Student: The target is 3-ketoacyl-(acyl-carrier-protein) reductase from Pseudomonadota: MIEHLKLAGKVALVQGGSRGIGAAIVQRLAKEGAAVAFTYVSSEVSALEIQDSIVANGGRALAIRADSADEKAIRQAVQTTAETLGRLDILVNNAGILAIAPLNEFSMQDFDKTLAINVRSVFIASQEAARHMEEGGRIINIGSTNADRMPFAGGATYAMSKSALIGLTKGMARDLGPQGITVNNVQPGPVDTDMNPAQGEFAETLKALMALPRYGTSDEIASFVAYLAGPEAGYITGASLTIDGGFSA
The starting design is a 67-residue minibinder: SRDEPNEDATPEELQEEGEALVQELIEMNGGVEFDDYEYEQLLQIAKTSTKYFGEDMFFLIVAVMIN

Folding the sequences together gives this model.
Amino acid sequence: MIEHLKLAGKVALVQGGSRGIGAAIVQRLAKEGAAVAFTYVSSEVSALEIQDSIVANGGRALAIRADSADEKAIRQAVQTTAETLGRLDILVNNAGILAIAPLNEFSMQDFDKTLAINVRSVFIASQEAARHMEEGGRIINIGSTNADRMPFAGGATYAMSKSALIGLTKGMARDLGPQGITVNNVQPGPVDTDMNPAQGEFAETLKALMALPRYGTSDEIASFVAYLAGPEAGYITGASLTIDGGFSA
Amino acid sequence: SRDEPNEDATPEELQEEGEALVQELIEMNGGVEFDDYEYEQLLQIAKTSTKYFGEDMFFLIVAVMIN
């Protein structure tokens, strides 16, 4: 069984793995045979439930409390993963926040926090992870369809922060490619999660705007991330890859 | 109405209206509660939406931008 799993023998770290898409990625990478560390900030009960579920199914998981606004915490989470699980092959940068306000009301505090978590943390985790990665390493950033389309007022800083990942991905791919490490950016659209249920009147309004008239599932995003993390994706690097049901088309 | 901003709302009114919106989202999701961090993030979006964009925009913002 394990000998046929495409990520057997690999170690992953997922930044922001306790809920939503992040949790689905953690579970999917573990299902594919990886040992998976993941970070959370405040959702300890949820994080331990994910960890316990993976262990109960015969996998390896390690929940790590680390605030993505804290550089030392980010670097320590990477180091702990490599030391405890023995190596580091896959980094998924999924931690993020959303702050909204009219342009003239948007605080510099929220601006700085958005950049620190959505952009700076991705750079820090990637820089540290690359020190532990060998040929075949994978860095996968979780961006947003909102880098390409921002249909609502109040999202300027969020859109900027997710767009920054496009350039960061290209630059890191160029720097790390000679080492055999790929770097890619996944841009999800609307996904059915606990915070974003796919039911109700507003869900129907949203479905009418999409080429596929449905939300994506967390498993669909996680499946794509698992493909990018796997052995068949070695020629994909520097790419921003939209998986949004045609929301941005 | 819920599609109009309430720029004159007091902080207390925004808190109450924001909490009601987050509770409505919880009920739409089968009563699944959020942790303190998730709740506070949603509450801030709800209050901002109530004040500047209209309450209905809260649900669209959550649907499109929160994953």
Where do they meet?

Tutor: Binder helix 2 lies along target Leu98, Ile100 and Pro102, and helix 3 covers target Phe152, Phe202 and Leu206. Helix 1 and the next loop meet the target's Asp194 to Pro197 stretch, while the tail reaches target Ile21. All structures and outcomes here are computed, not measured.

Student: Binder Leu42 and Ile45, in helix 2, touch target Met195 and Leu98/Ile100 respectively. Give me a call on L42F/I45Y: keep, cut, or indifferent?

Tutor: Cut; predicted binding worsens. Phe42 retains Met195, while Tyr45 hydrogen-bonds to the Leu98 backbone but loses Ile100. The rings may fit less snugly, though neither can be blamed individually.

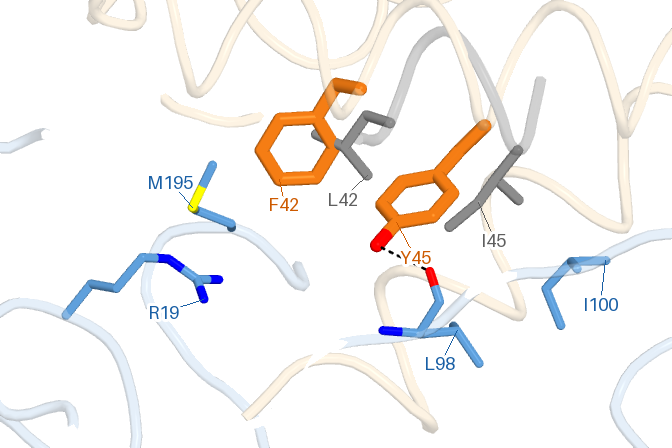
L42F/I45Y near target Leu98, Ile100 and Met195, with old side chains gray, new ones orange and target residues blue. Throughout, dashed lines are the polar contacts of just the one model drawn; some don't hold up in repeat predictions, and the text doesn't count them.

Student: Binder Ser49, in helix 2, grazes target Ile100. With S49Y, would binding get stronger?

Tutor: No, it is predicted to weaken. Tyr49 packs on Ile100 and hydrogen-bonds to the target Ala153 backbone, but binder Phe53 loses Ile100. The large ring probably crowds its neighbour.

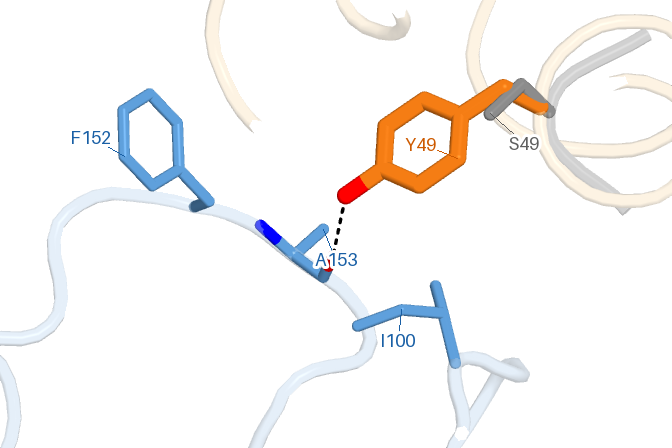
S49Y near target Ile100, Phe152 and Ala153.

Student: Binder Phe34, in the loop before helix 2, rests on target Met195. True or false: F34L changes binding very little.

Tutor: True, as modelled. Leu34 also reaches Met195, so a smaller hydrophobic side chain seems sufficient. The starting design remains the current lead.

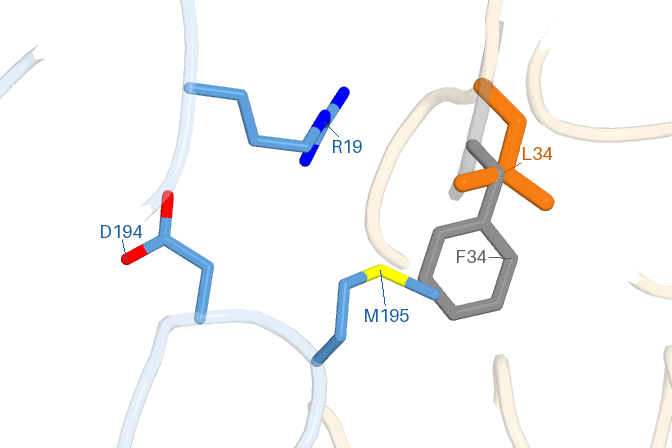
F34L near target Arg19, Asp194 and Met195.

Student: Binder Met28, in helix 1, brushes target Pro197 and Gln199; Gln41 brushes target Ile97 and Leu98; Leu42 contacts Met195. Does M28F/Q41D/L42Y favour or disfavour binding?

Tutor: It disfavours predicted binding. Phe28 and Asp41 make no lasting contact, and Tyr42 only skims target Arg19. Losing the Met195 packing may contribute.

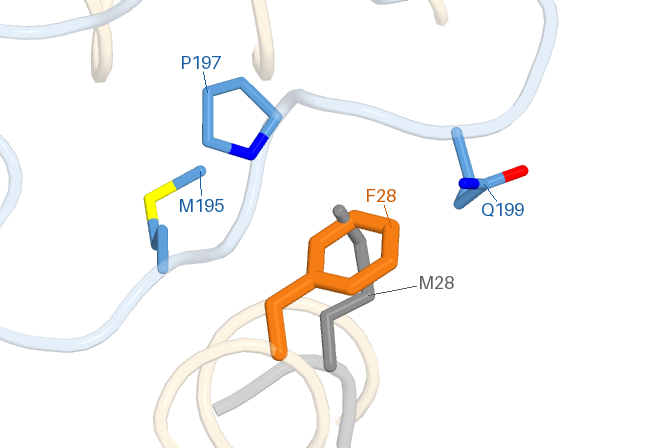
M28F near target Met195, Pro197 and Gln199.

Student: Besides Leu42 on target Met195, binder Met57 in helix 3 touches target Phe152, and tail residue Ile66 touches Leu98 and Met195. How does L42I/M57Q/I66K alter the interaction?

Tutor: The modelled interaction is diminished. Ile42 disengages, Gln57 adds a hydrogen bond to the target Ala153 backbone, and Lys66 moves to target Ile21 and Thr193. Placing a charge beside a hydrophobic side chain could be costly.

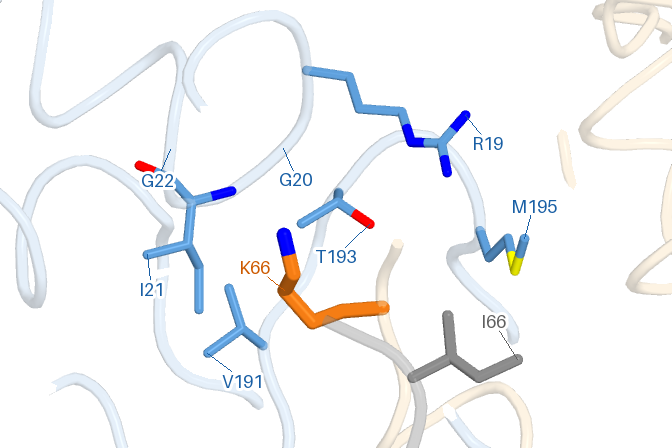
I66K near target Ile21, Thr193 and Met195.

Student: Binder Tyr52, in helix 2, lies against target Pro102 and Glu105, with Phe34 on Met195 and Ile45 on Leu98 and Ile100. Characterise the outcome of F34W/I45M/Y52A.

Tutor: Impaired binding is predicted. Trp34 adds target Asp194 and Met45 keeps the same partners, but Ala52 no longer reaches Glu105. The missing ring is a plausible cause, though not isolated here.

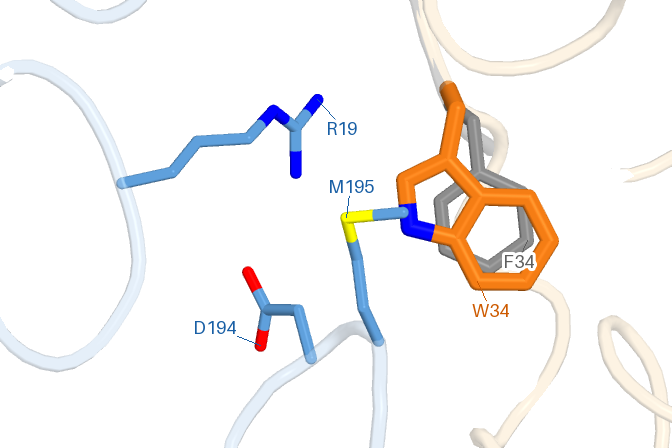
F34W near target Arg19, Asp194 and Met195.

Student: Binder Asn29 hydrogen-bonds to the target Asp194 backbone and Asp35 to target Ser43. Val64, in helix 3, sits against target Phe152, Leu206 and Phe247. Keep, cut, or indifferent on N29R/D35Q/V64Q?

Tutor: Cut; computed binding worsens, and the binder shifts. Arg29 packs on Asp194 and Met195, while Gln35 bonds to target Ser46. Gln64 bonds to target Asn146 but leaves Leu206 and Phe247, perhaps because an amide suits that oily patch poorly.

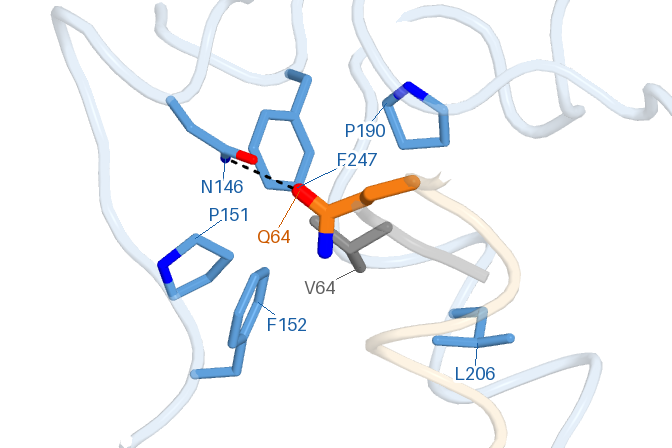
V64Q near target Asn146, Phe152, Leu206 and Phe247.

Student: In helix 3, binder Ile61 touches target Ile100, and Met65 nestles among target Leu98, Met150, Phe152 and Tyr158. Tyr52 covers Pro102 and Glu105. Would Y52K/I61S/M65I strengthen binding?

Tutor: No, it is predicted to weaken greatly. No reliable binding arrangement emerges, so new contacts are unknown. Serine removes hydrophobic bulk and branched isoleucine lacks methionine's flexible reach, either of which might matter alongside the lost ring.

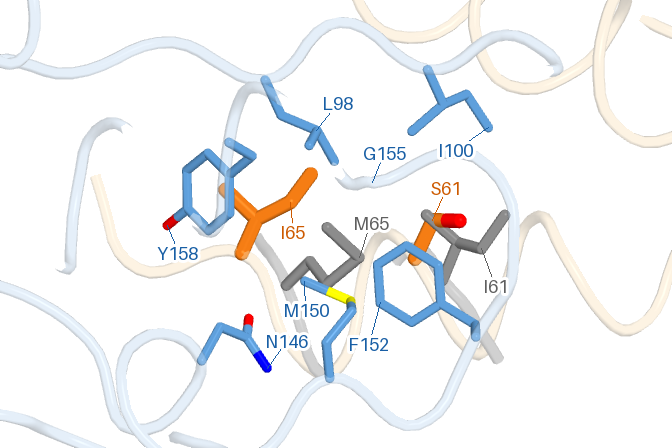
I61S/M65I near target Leu98, Ile100, Met150, Phe152 and Tyr158.

Student: Take binder Tyr52 alone, on target Pro102 and Glu105. True or false: Y52I changes binding very little.

Tutor: False; predicted binding deteriorates. Ile52 retains only Pro102. Hydrophobicity alone seems insufficient, and a broad ring probably spans both residues better.

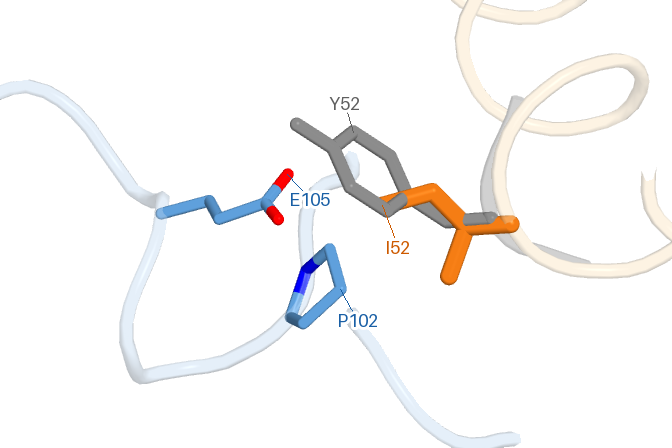
Y52I near target Pro102 and Glu105.

Student: Binder Thr48, in helix 2, touches target Ile100 and Ala101. The Ala63 backbone, in helix 3, bonds to target Asn196, and Ile66 touches Leu98 and Met195. Does T48V/A63M/I66W favour or disfavour binding?

Tutor: It favours predicted binding, and this variant becomes the current lead. Val48 keeps threonine's partners without its hydroxyl, Met63 reaches target Leu206, and Trp66 lies against target Arg19. Better hydrophobic coverage may explain the gain, but the credit cannot be divided.

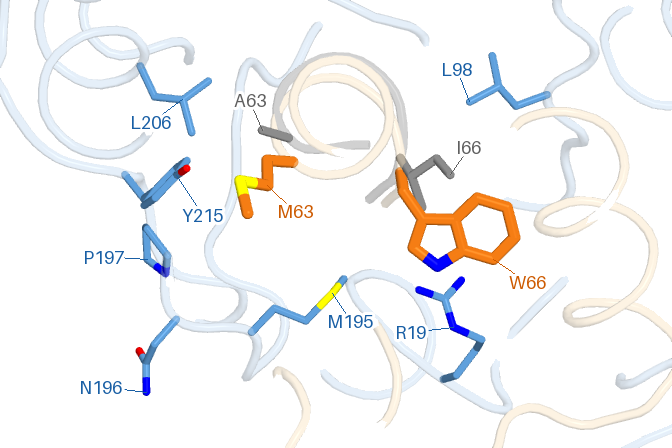
A63M/I66W near target Arg19, Met195 and Leu206.

Student: Binder Glu38, in helix 2, forms a salt bridge with target Arg19. Terminal Asn67 packs on target Ile21 and bonds to it backbone to backbone. How does E38Y/N67Q alter the interaction?

Tutor: The modelled interaction is enhanced, and both substitutions join the current lead. Tyr38 packs on Arg19 without the salt bridge; aromatic rings often suit arginine's flat, charged end. Gln67 retains Ile21 and adds hydrogen bonds to target Tyr158 and the Gly143 backbone, presumably through its extra length. Either change could be responsible.

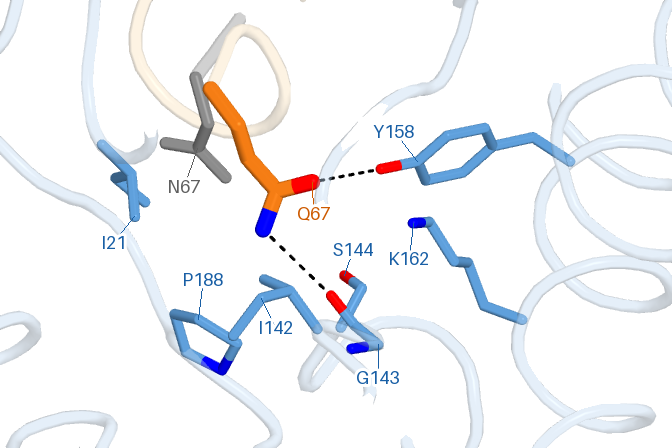
N67Q near target Ile21, Gly143 and Tyr158.

Student: Binder Asp35 now bonds to target Ser42 and Ser43, Tyr37 rests on target Val41, and Val48 on Ile100 and Ala101. Characterise the outcome of D35N/Y37W/V48Y.

Tutor: Severely impaired binding is predicted, with no dependable placement of the binder. Tyrosine may be too bulky for valine's space, but without contacts to inspect, that is conjecture.

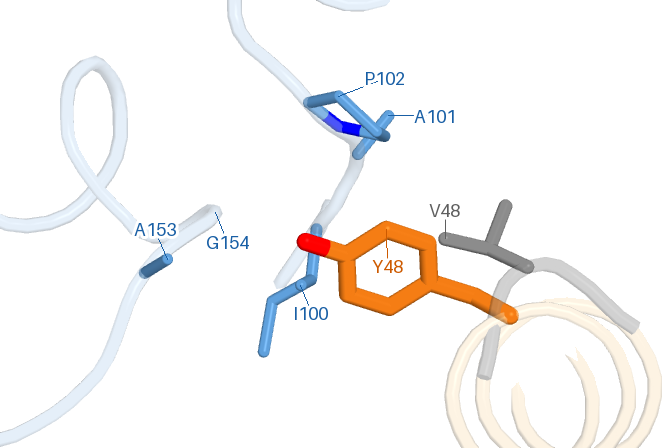
V48Y near target Ile100, Ala101 and Pro102.

Student: In the current lead, binder Phe34 touches target Asp194. Keep, cut, or indifferent on F34L here?

Tutor: Keep; predicted binding improves, so Leu34 is carried forward. It packs on target Met195, and binder Leu25 and Met28 gain target Pro197, although Asn29 and Asp35 lose hydrogen bonds. The smaller side chain may let helix 1 settle closer. The same substitution is neutral in the starting design, so its value depends on the surroundings.

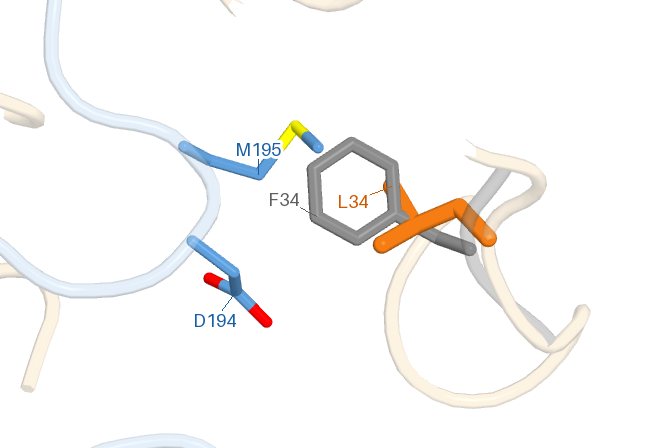
F34L near target Asp194 and Met195.

Student: Binder Tyr37 contacts target Val41, and Phe59, in helix 3, contacts target Pro197 and Phe202. Would Y37A/F59L strengthen binding?

Tutor: No, it is expected to weaken sharply. Ala37 leaves Val41 and just grazes target Ser42, while Leu59 keeps both partners. Binder Ile45 also loses Ile100. Removing the rings may loosen the fit, but the contacts do not fully explain so large a drop.

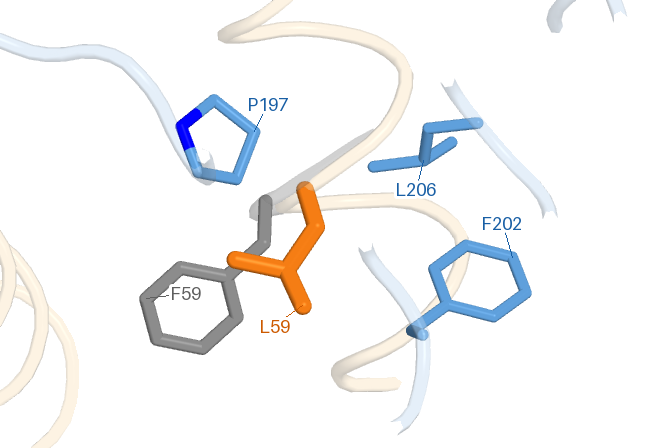
F59L near target Pro197, Phe202 and Leu206.

Student: In helix 1, binder Leu25 covers target Met195 and Pro197, and Met28 touches Pro197. Ile61 meets target Ile100 and Phe152. True or false: L25N/M28V/I61V changes binding very little.

Tutor: False; computed binding deteriorates. Asn25 bonds to the Met195 backbone but loses Pro197, Val28 scarcely reaches Pro197, and Val61 loses Phe152. The new hydrogen bond apparently cannot repay the lost packing.

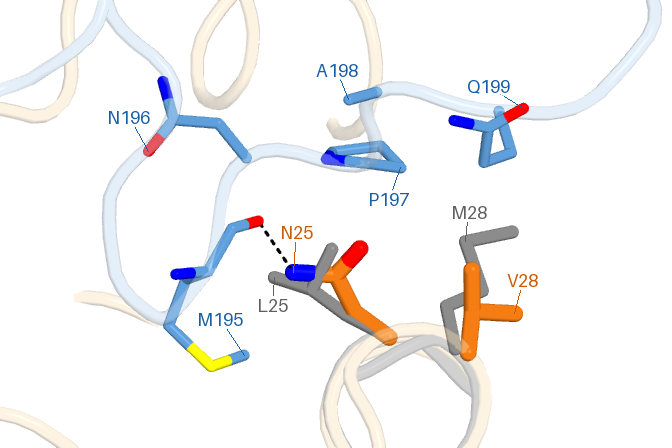
L25N/M28V near target Met195, Asn196 and Pro197.

Student: Binder Tyr52 now hydrogen-bonds to target Glu105, besides packing on it and Pro102. Does Y52F favour or disfavour binding?

Tutor: Neither, by the predictions, so Tyr52 stays. Phe52 packs on both residues without the hydrogen bond. Taken with Y52I, this suggests that the ring matters more than the hydroxyl.

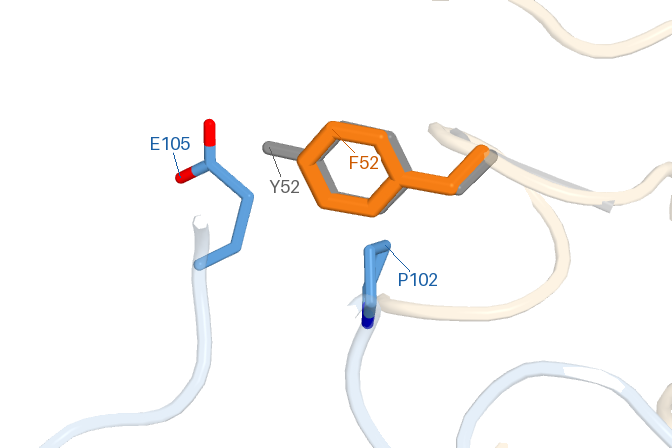
Y52F near target Pro102 and Glu105.

Student: Binder Asp56, in helix 3, skims target Phe202, Met57 contacts Phe152, and Gln67 holds Ile21 and the Gly143 backbone. How does D56E/M57I/Q67E alter the interaction?

Tutor: The modelled interaction is diminished. Glu56 approaches the like charge of target Glu201, Ile57 disengages, and Glu67 keeps Ile21 but loses Gly143. Repulsion could contribute, as could replacing a hydrogen-donating amide with a carboxylate.

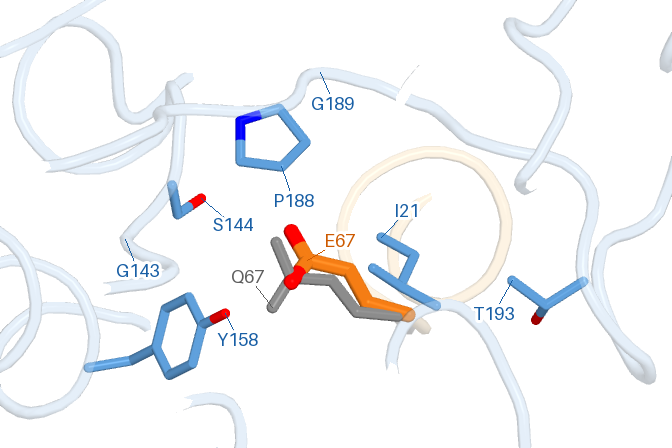
Q67E near target Ile21, Gly143 and Tyr158.

Student: Binder Met57 packs on target Phe152. Characterise the outcome of M57Q alone.

Tutor: Essentially unchanged binding is predicted, so Met57 stays. Gln57 swaps Phe152 packing for a hydrogen bond to the target Ala153 backbone, apparently an even trade. That points toward the other substitutions in L42I/M57Q/I66K, although the background differs.

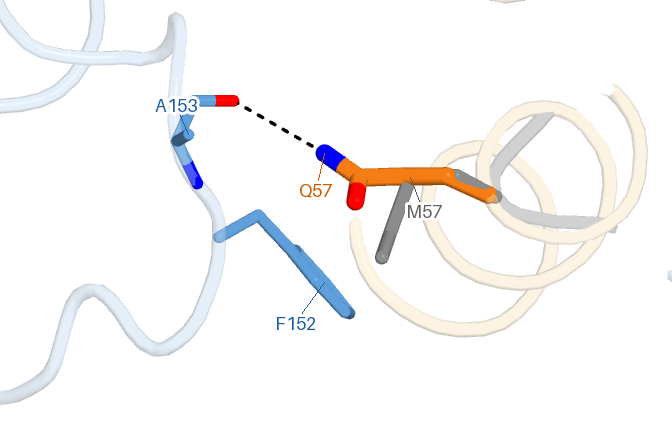
M57Q near target Phe152 and Ala153.

Student: Which design is best overall?

Tutor: The one carrying F34L/E38Y/T48V/A63M/I66W/N67Q, predicted to bind far better than the start, with a confidently modelled interface: SRDEPNEDATPEELQEEGEALVQELIEMNGGVELDDYYYEQLLQIAKVSTKYFGEDMFFLIVMVMWQ

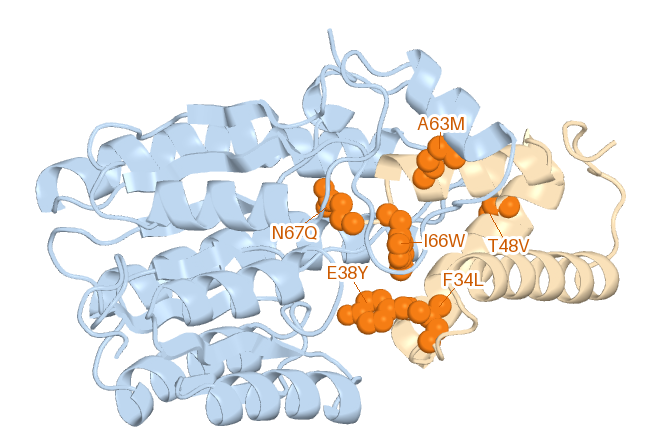
The final complex, with the target pale blue, the binder pale orange and side chains that differ from the start as orange spheres.

Student: What does this target want from a binder?

Tutor: The predictions favour broad hydrophobic coverage. Binder Ile45, Val48 and Ile61 cover target Ile100 and its neighbours, while Phe59, Leu60, Met63, Val64 and Met65 cover the surface around target Phe152, Phe202 and Leu206. Binder Leu25, Met28 and Leu34 suit target Met195 and Pro197.

They also favour aromatic rings at binder position 52 over target Pro102 and Glu105, at 37 over Val41, and at 38 and 66 beside Arg19. Glutamine at 67 offers an amide to the target Gly143 backbone, and 57 tolerates methionine or glutamine.

They discourage bulky rings at binder positions 42, 45, 48 and 49, smaller or polar replacements at 25, 61 and 64, and glutamate at 56 or 67. Apart from positions 34, 49, 52 and 57, these preferences rest on contacts and combined substitutions, so they are tentative. Throughout, a new hydrogen bond seldom appears to make up for lost packing.